Designing a minibinder against a putative transcriptional regulator from Corynebacterium

The binder covers a largely hydrophobic, mostly helical surface of the target, a putative transcriptional regulator from Corynebacterium. Aliphatic and aromatic side chains make up most of this patch, with histidines and a polar loop among them.

Target sequence: MRSTPAVNLPPSKQPALSSAELVDSQRAAQLFKVLADATRLQILYIIAHNTEREICAIDLSSALNVSAPTVTHHMKKLVDVNLVQRRKQGKWAYYAIVPKEFARVHALIASL

Starting binder sequence: NKGGELSEESIEEMMEMEEEFEEFIEERERIKKKVEKLLKLAEELKKKGGDDDDAEELDEIITLLKVMLAVLNIYFIIFMQEFMRKMKKLLN

Predicted complex (target, then binder):
Amino acid sequence: MRSTPAVNLPPSKQPALSSAELVDSQRAAQLFKVLADATRLQILYIIAHNTEREICAIDLSSALNVSAPTVTHHMKKLVDVNLVQRRKQGKWAYYAIVPKEFARVHALIASL
Amino acid sequence: NKGGELSEESIEEMMEMEEEFEEFIEERERIKKKVEKLLKLAEELKKKGGDDDDAEELDEIITLLKVMLAVLNIYFIIFMQEFMRKMKKLLN
């Protein structure tokens, strides 16, 4: 039997993602992975209820009854995806929600 | 543009804020009802059983839907805090 011919289609006709679409999908997946954690959601509720003041790690450790290193671990993940902003004042770290980023996540959900 | 408590500019901004609030609540309720319906269906499907691989996929979907509800709630809190702050500023 004869060999099957190779398919040599022009590259311009292949399915592709734009650079913006690739970055957007990677960011969305990263955001939802960070949000899919009970402790991190509880942290966000606490901070959201206290928008008039920034919350420090000790407040979170006490409210959630978890160790300070555990709080620091979770806060790093939230800061890395820009859901929370960190501000250092002396040797204390304070945290606040980034409202613009939450609006973006909400818009993603609303597009369903 | 006198800084009076009820300037024409303040009244117009308050009316725009009220319209924005009503639109926000309507959109939120629409999304929330859809997500809650999907969550209820996913949980009912999990109770009916199936093989263990289907149950794990349903658990992932249930987790995602619960995250969506939490984000809707967190965003509502954020929106209300900003709304109340802006209203307080306009009245003072």
């Amino acid at each position: 039997m004869r060999s099957t011919p190779a398919v040599n289609l022009p590259p311009s006709k292949q399915p592709a993602l734009s650079s913006a679409e690739l970055v957007d999908s990677q960011r969305a997946a990263q955001l939802f992975k960070v949000l899919a954690d009970a402790t991190r959601l509880q942290i966000l509720y606490i901070i959201a209820h206290n928008t008039e003041r920034e919350i420090c790690a000790i407040d979170l450790s006490s409210a959630l009854n978890v160790s300070a290193p555990t709080v620091t671990h979770h806060m790093k993940k939230l800061v890395d995806v820009n859901l929370v902003q960190r501000r250092k004042q002396g040797k204390w770290a304070y945290y606040a929600i980034v409202p613009k980023e939450f609006a973006r996540v909400h818009a993603l959900i609303a597009s369903l | 543009n006198k800084g009076g408590e009820l300037s024409e500019e303040s009244i117009e901004e308050m009316m725009e804020m009220e319209e924005e609030f009503e639109e926000f609540i309507e959109e939120r309720e629409r999304i929330k009802k859809k997500v809650e319906k999907l969550l209820k269906l996913a949980e009912e499907l999990k109770k009916k059983g199936g093989d263990d691989d289907d149950a794990e996929e349903l658990d992932e979907i249930i987790t995602l839907l619960k995250v969506m509800l939490a984000v809707l709630n967190i965003y509502f809190i954020i929106f209300m805090q900003e709304f109340m702050r802006k209203m307080k500023k306009l009245l003072n």

The 92-residue binder lays its second helix across target residues Phe32, Leu41, Tyr45, Phe102, His106 and Ile109, while its first helix reaches target Ala110. Nothing here was made or tested, and all structures and binding effects are computed. Each step applies swaps to the current lead, the best design so far.

Step 1. The binder bearing Ile31Thr and Leu64Thr is predicted to outperform the starting design. In the first helix, Thr31 keeps the contact with target Ala110 and adds Ile109. In the second, Thr64 only grazes target Phe32, which leucine rested against, and binder Leu72 now meets target His106. Smaller side chains may let the helices settle closer, but neither swap can be credited alone. Both are carried forward.

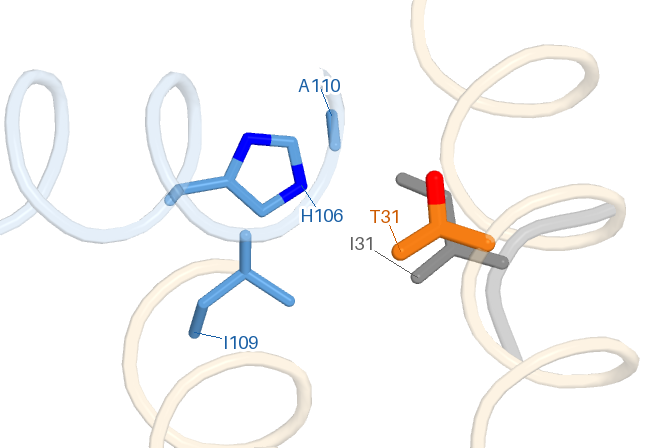
Ile31Thr beside target His106, Ile109 and Ala110, with the old side chain gray, the new one orange and target residues blue. In every panel, a dashed line is a polar contact in that particular model; some don't hold up in repeat predictions, and the text doesn't count them.

Step 2. Against the current lead, Met68Ile with Leu72Met lowers predicted affinity. Both lie in the second helix. Ile68 retains target Phe32 and Ile109 but loses Leu112, perhaps because it lacks methionine's reach. Met72 trades target His106 for Ile109, and binder Asn73 loses its hydrogen bond to target Tyr45. The pair is dropped.

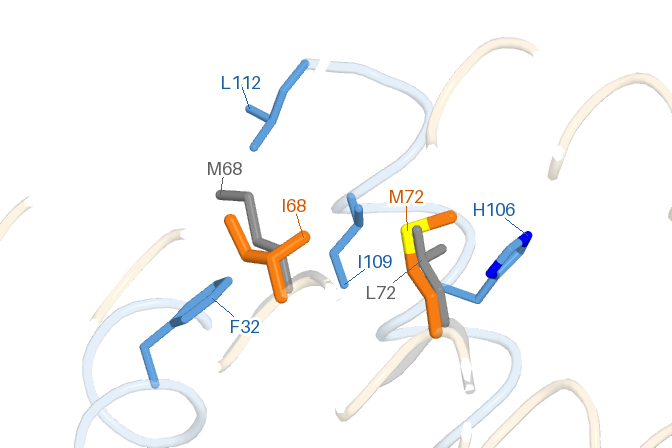
Met68Ile and Leu72Met with target Phe32, His106, Ile109 and Leu112.

Step 3. The Ala70Glu variant is predicted to be better able to bind the target. Alanine, in the second helix, touched only target Leu41. Glutamate keeps that contact, lies against target Tyr45 and hydrogen-bonds to it, so its carbon stem and polar tip both appear useful. Elsewhere, binder Lys34 gains a hydrogen bond to the backbone of target Ala110, while binder Gln81 loses one to target Thr51. Glu70 joins the current lead.

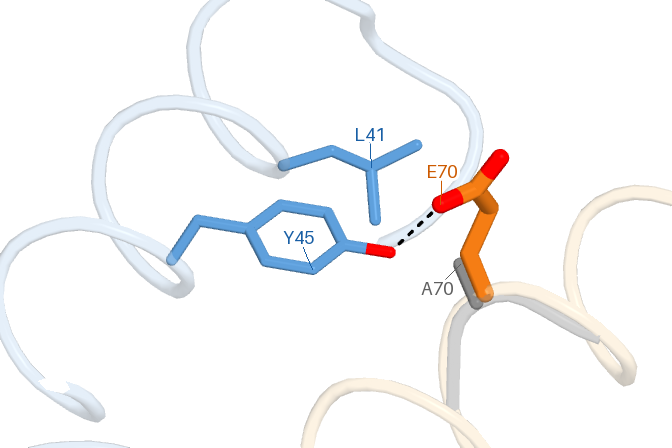
Ala70Glu with target Leu41 and Tyr45.

Step 4. When introduced together, Thr31Tyr and Ile78Met severely impair predicted binding. The binder adopts a different pose in which neither new residue holds on to the target. Thr31 had met target Ile109 and Ala110, and Ile78, in the second helix, had met target Ala48, Ile97 and Phe102. Tyrosine's bulk or the loss of isoleucine's compact shape could be responsible. Neither swap is kept.

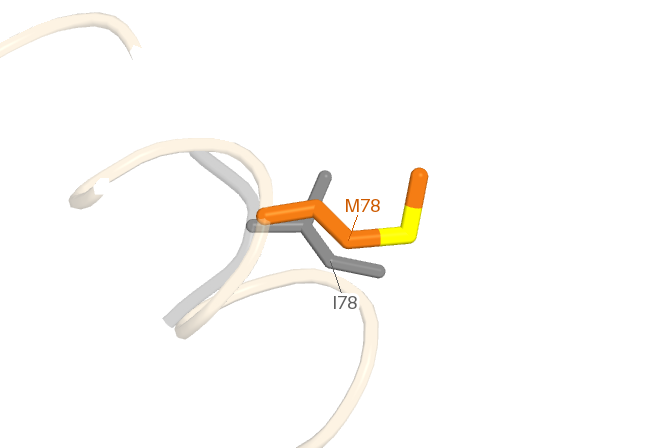
Ile78Met, with the old binder laid onto the new pose and no target residue close enough to draw.

Step 5. The binder bearing Glu27Asp and Arg85Asn is expected to perform like the current lead. In the first helix, Asp27 hydrogen-bonds to target His106, which glutamate simply leaned against. Late in the second helix, Asn85 brushes target Glu52 just as arginine did. The new hydrogen bond brings no evident net gain, and the current lead stands.

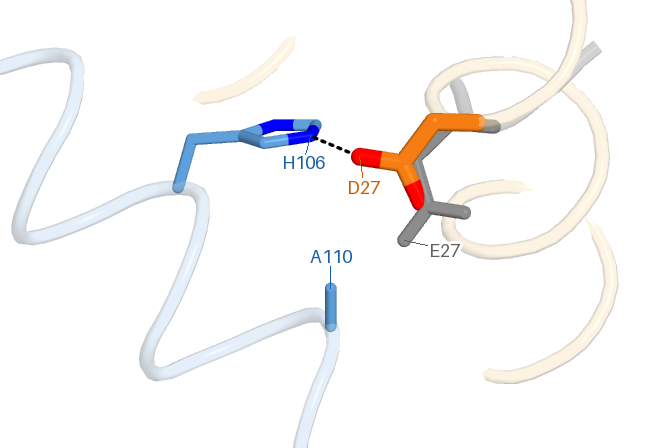
Glu27Asp with target His106 and Ala110.

Step 6. With the current lead as the baseline, Ser7Thr plus Glu70Pro sharply lowers computed affinity. The pose shifts, and Pro70 gives up glutamate's contacts with target Leu41 and Tyr45, including the hydrogen bond. Thr7, in a loop, merely skims target Asn50. Proline is the likelier cause, since it lacks the backbone amide hydrogen a helix needs and may distort the main binding helix. Both swaps are discarded.

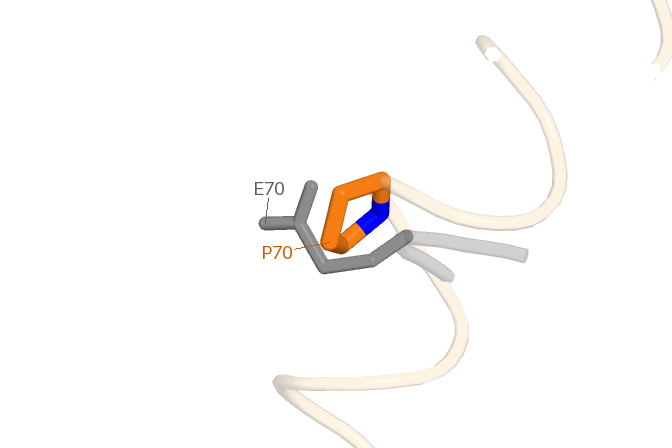
Glu70Pro, with the old binder laid onto the new pose and no target residue near enough to show.

Step 7. The variant carrying Glu70Asp and Ile74Val is modelled as less able to bind the target. Asp70 preserves glutamate's contacts, including the hydrogen bond to target Tyr45. Val74, a helical turn away, still meets target Tyr45 and Phe102 but no longer reaches Leu44. Each side chain is a carbon shorter, which may loosen the center of the interface. The current lead is unchanged.

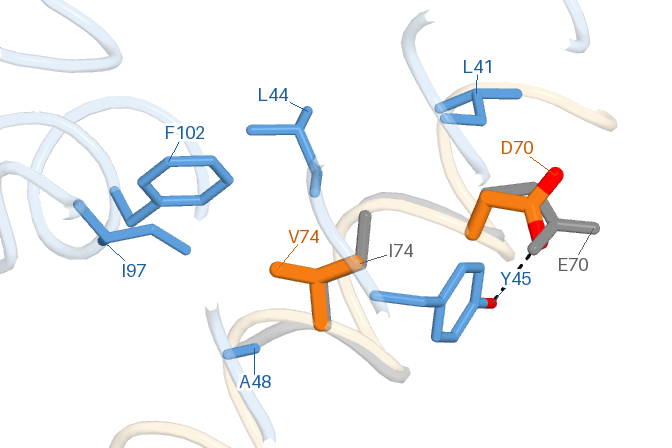
Ile74Val and Glu70Asp with target Leu41, Leu44, Tyr45 and Phe102.

Step 8. Introducing Thr31Val and Asp52Gly has no appreciable effect on predicted binding. Valine resembles threonine in shape and touches the same target residues, Ile109 and Ala110, suggesting that size matters more here than the hydroxyl. Binder position 52, in the second helix, stays clear of the target with either residue. Neither swap is adopted.

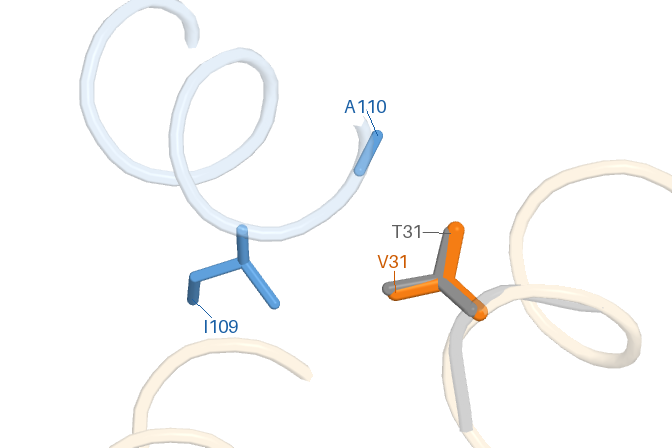
Thr31Val with target Ile109 and Ala110.

Step 9. The binder bearing Lys89Arg is computed to match the current lead. This position near the end of the second helix makes no lasting contact with the target before or after, and the swap preserves its positive charge. Lys89 stays.

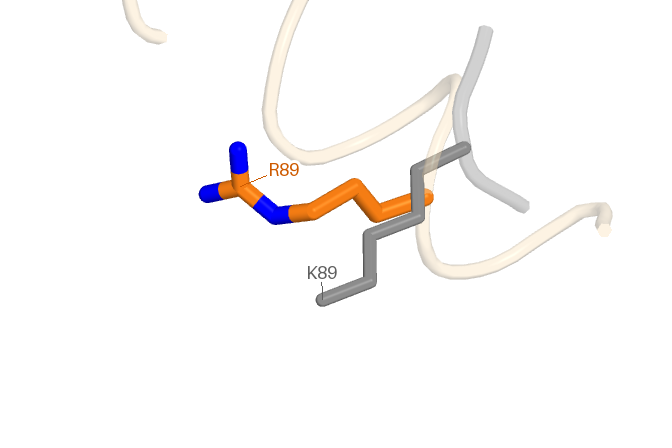
Lys89Arg, with no target residue close enough to draw.

Step 10. Relative to the current lead, Thr63Ile with Tyr75His raises predicted affinity. Both sit in the second helix, where position 63 only grazes target Ala36 either way. His75 keeps tyrosine's contacts with target Phe102, Ala103 and His106 and adds a hydrogen bond to His106. The first helix also engages that target histidine, through contacts from Phe24 and Arg28 and a hydrogen bond from Glu27. The smaller, polar ring may make room for this cluster, although Ile63 could contribute too. Both swaps enter the current lead.

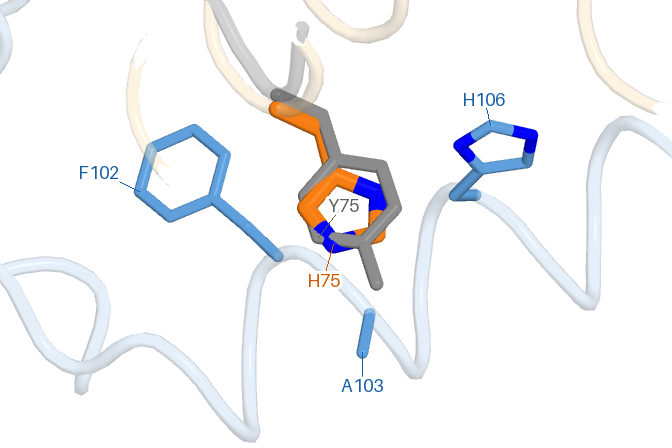
Tyr75His with target Phe102, Ala103 and His106.

Step 11. The Thr31Tyr variant is predicted to be far less able to bind the target. Tyrosine keeps target Ala110 but loses Ile109. Binder Glu27 and Arg28 release target His106, and binder Lys34 loses its hydrogen bond to the target backbone. The large ring probably props the first helix away, and it may likewise account for the loss in step 4. Thr31 is retained.

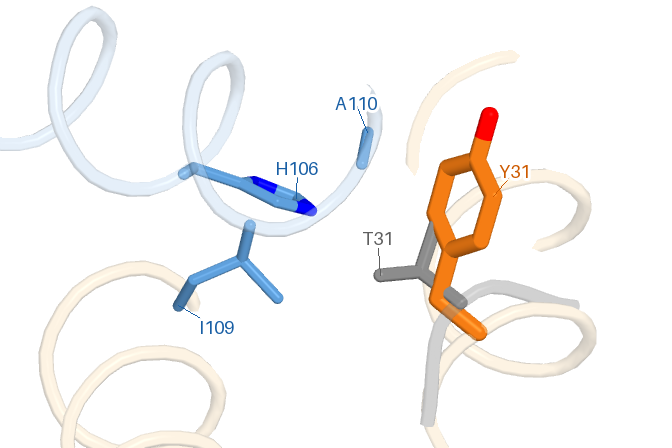
Thr31Tyr with target His106, Ile109 and Ala110.

Step 12. When introduced into this binder, His75Phe greatly impairs modelled binding. Phenylalanine touches the same target residues, Phe102, Ala103 and His106, but cannot form histidine's hydrogen bond. Binder Phe24, Glu27 and Arg28 all lose target His106 as well. This isolated swap supports the inference that a small, polar ring organizes the cluster, and His75 remains.

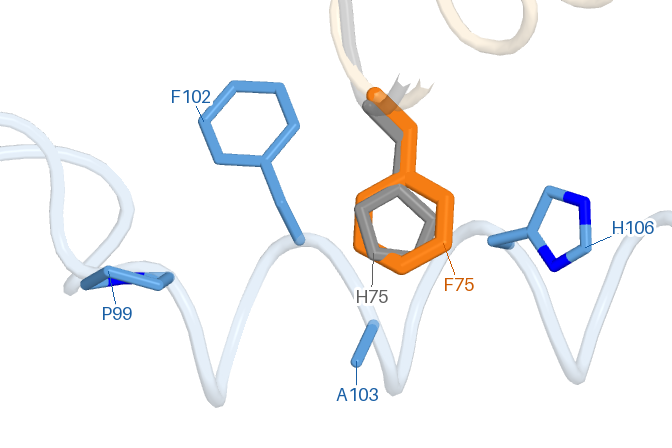
His75Phe with target Pro99, Phe102, Ala103 and His106.

Step 13. The binder bearing Ile25Leu and Glu82Met is predicted to perform on a par with the current lead. Position 25, in the first helix, stays off the target. In the second, Met82 reaches target Pro99, which glutamate did not steadily touch, but this hydrophobic contact at the rim seems to add little. The pair is set aside.

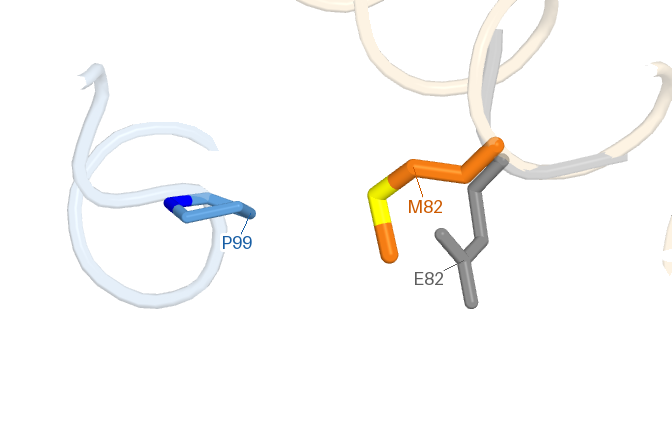
Glu82Met with target Pro99.

Step 14. Measured against the current lead in the model, Glu70Asp with Ile78Phe lowers predicted affinity. Asp70 again retains target Leu41 and Tyr45. Phe78 keeps target Ile97, Pro99 and Phe102 and adds Ala48, while binder Glu27 loses its hydrogen bond to target His106. The local contacts do not explain the decline. Aspartate is shared with step 7, which makes it suspect, but it is not tested alone. Both swaps are dropped.

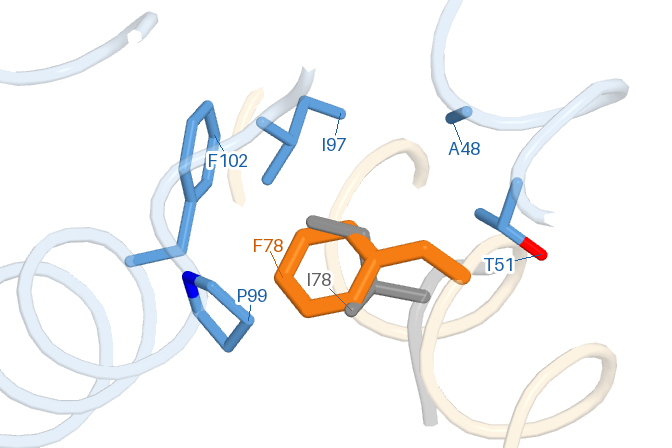
Ile78Phe with target Ala48, Ile97, Pro99 and Phe102.

Step 15. The variant with Leu38Lys and Leu65Tyr is expected to be just as able to bind the target. Neither leucine held a target contact. Lys38, in the first helix, now brushes target Leu112, and Tyr65, in the second, remains out of contact. Binder Arg85 gains a hydrogen bond to the backbone of target Thr51 without apparent benefit. The current lead stands.

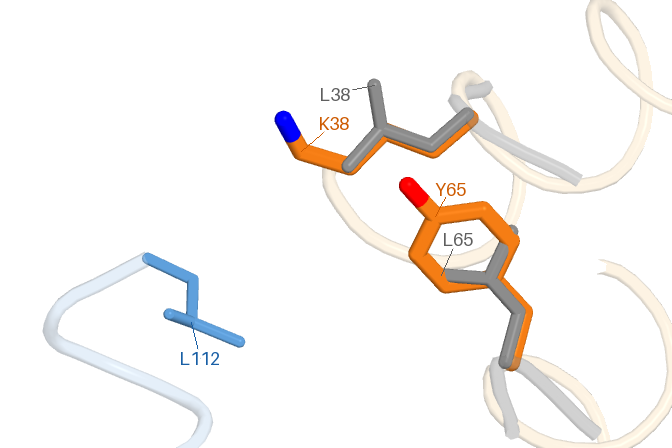
Leu38Lys and Leu65Tyr with target Leu112.

Step 16. Introducing Glu44Asp leaves predicted binding essentially unchanged. Neither acidic side chain engages the target from this position in the first helix, so shortening it probably matters little. Glu44 stays.

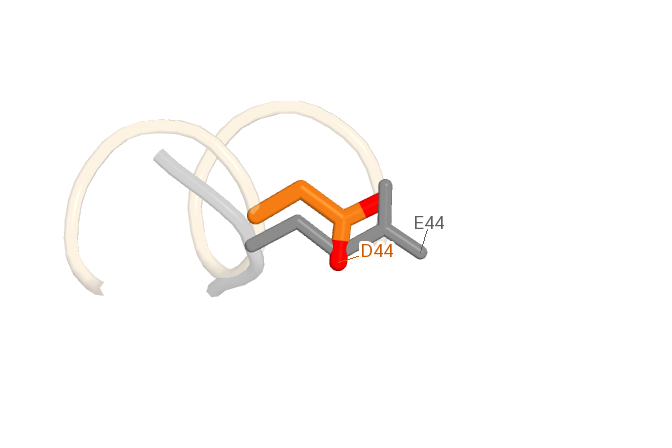
Glu44Asp, with no target residue near enough to show.

The best design is the one from step 10, carrying Ile31Thr, Thr63Ile, Leu64Thr, Ala70Glu and Tyr75His. It is predicted to bind far better than the starting design, and its interface is modelled with confidence.

Final binder sequence: NKGGELSEESIEEMMEMEEEFEEFIEERERTKKKVEKLLKLAEELKKKGGDDDDAEELDEIIITLKVMLEVLNIHFIIFMQEFMRKMKKLLN

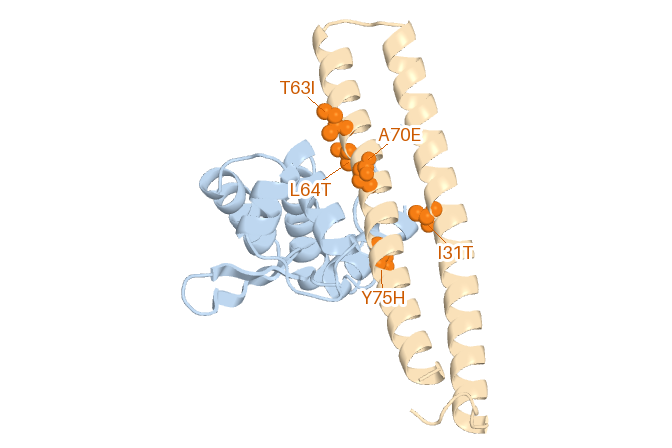
The whole final complex, with the target pale blue, the binder pale orange and the side chains that differ from the start as orange spheres.

The predictions favor an intact helix that presents binder Val67, Met68, Val71, Ile74, Ile77 and Ile78 to the target's hydrophobic surface. They favor glutamate at binder position 70, covering target Leu41 and hydrogen-bonding to Tyr45, and histidine at 75, hydrogen-bonding to target His106 while binder Phe24, Glu27 and Arg28 gather around it. Binder position 31 suits a small, branched residue, threonine or valine, against target Ile109 and Ala110.

The clearest things to avoid are tyrosine at binder position 31 and phenylalanine at 75. Proline or aspartate at 70, isoleucine at 68, methionine at 72, valine at 74 and methionine or phenylalanine at 78 are also disfavored, though only on the evidence of paired swaps. Extra contacts at the rim and swaps away from the interface bring little predicted gain.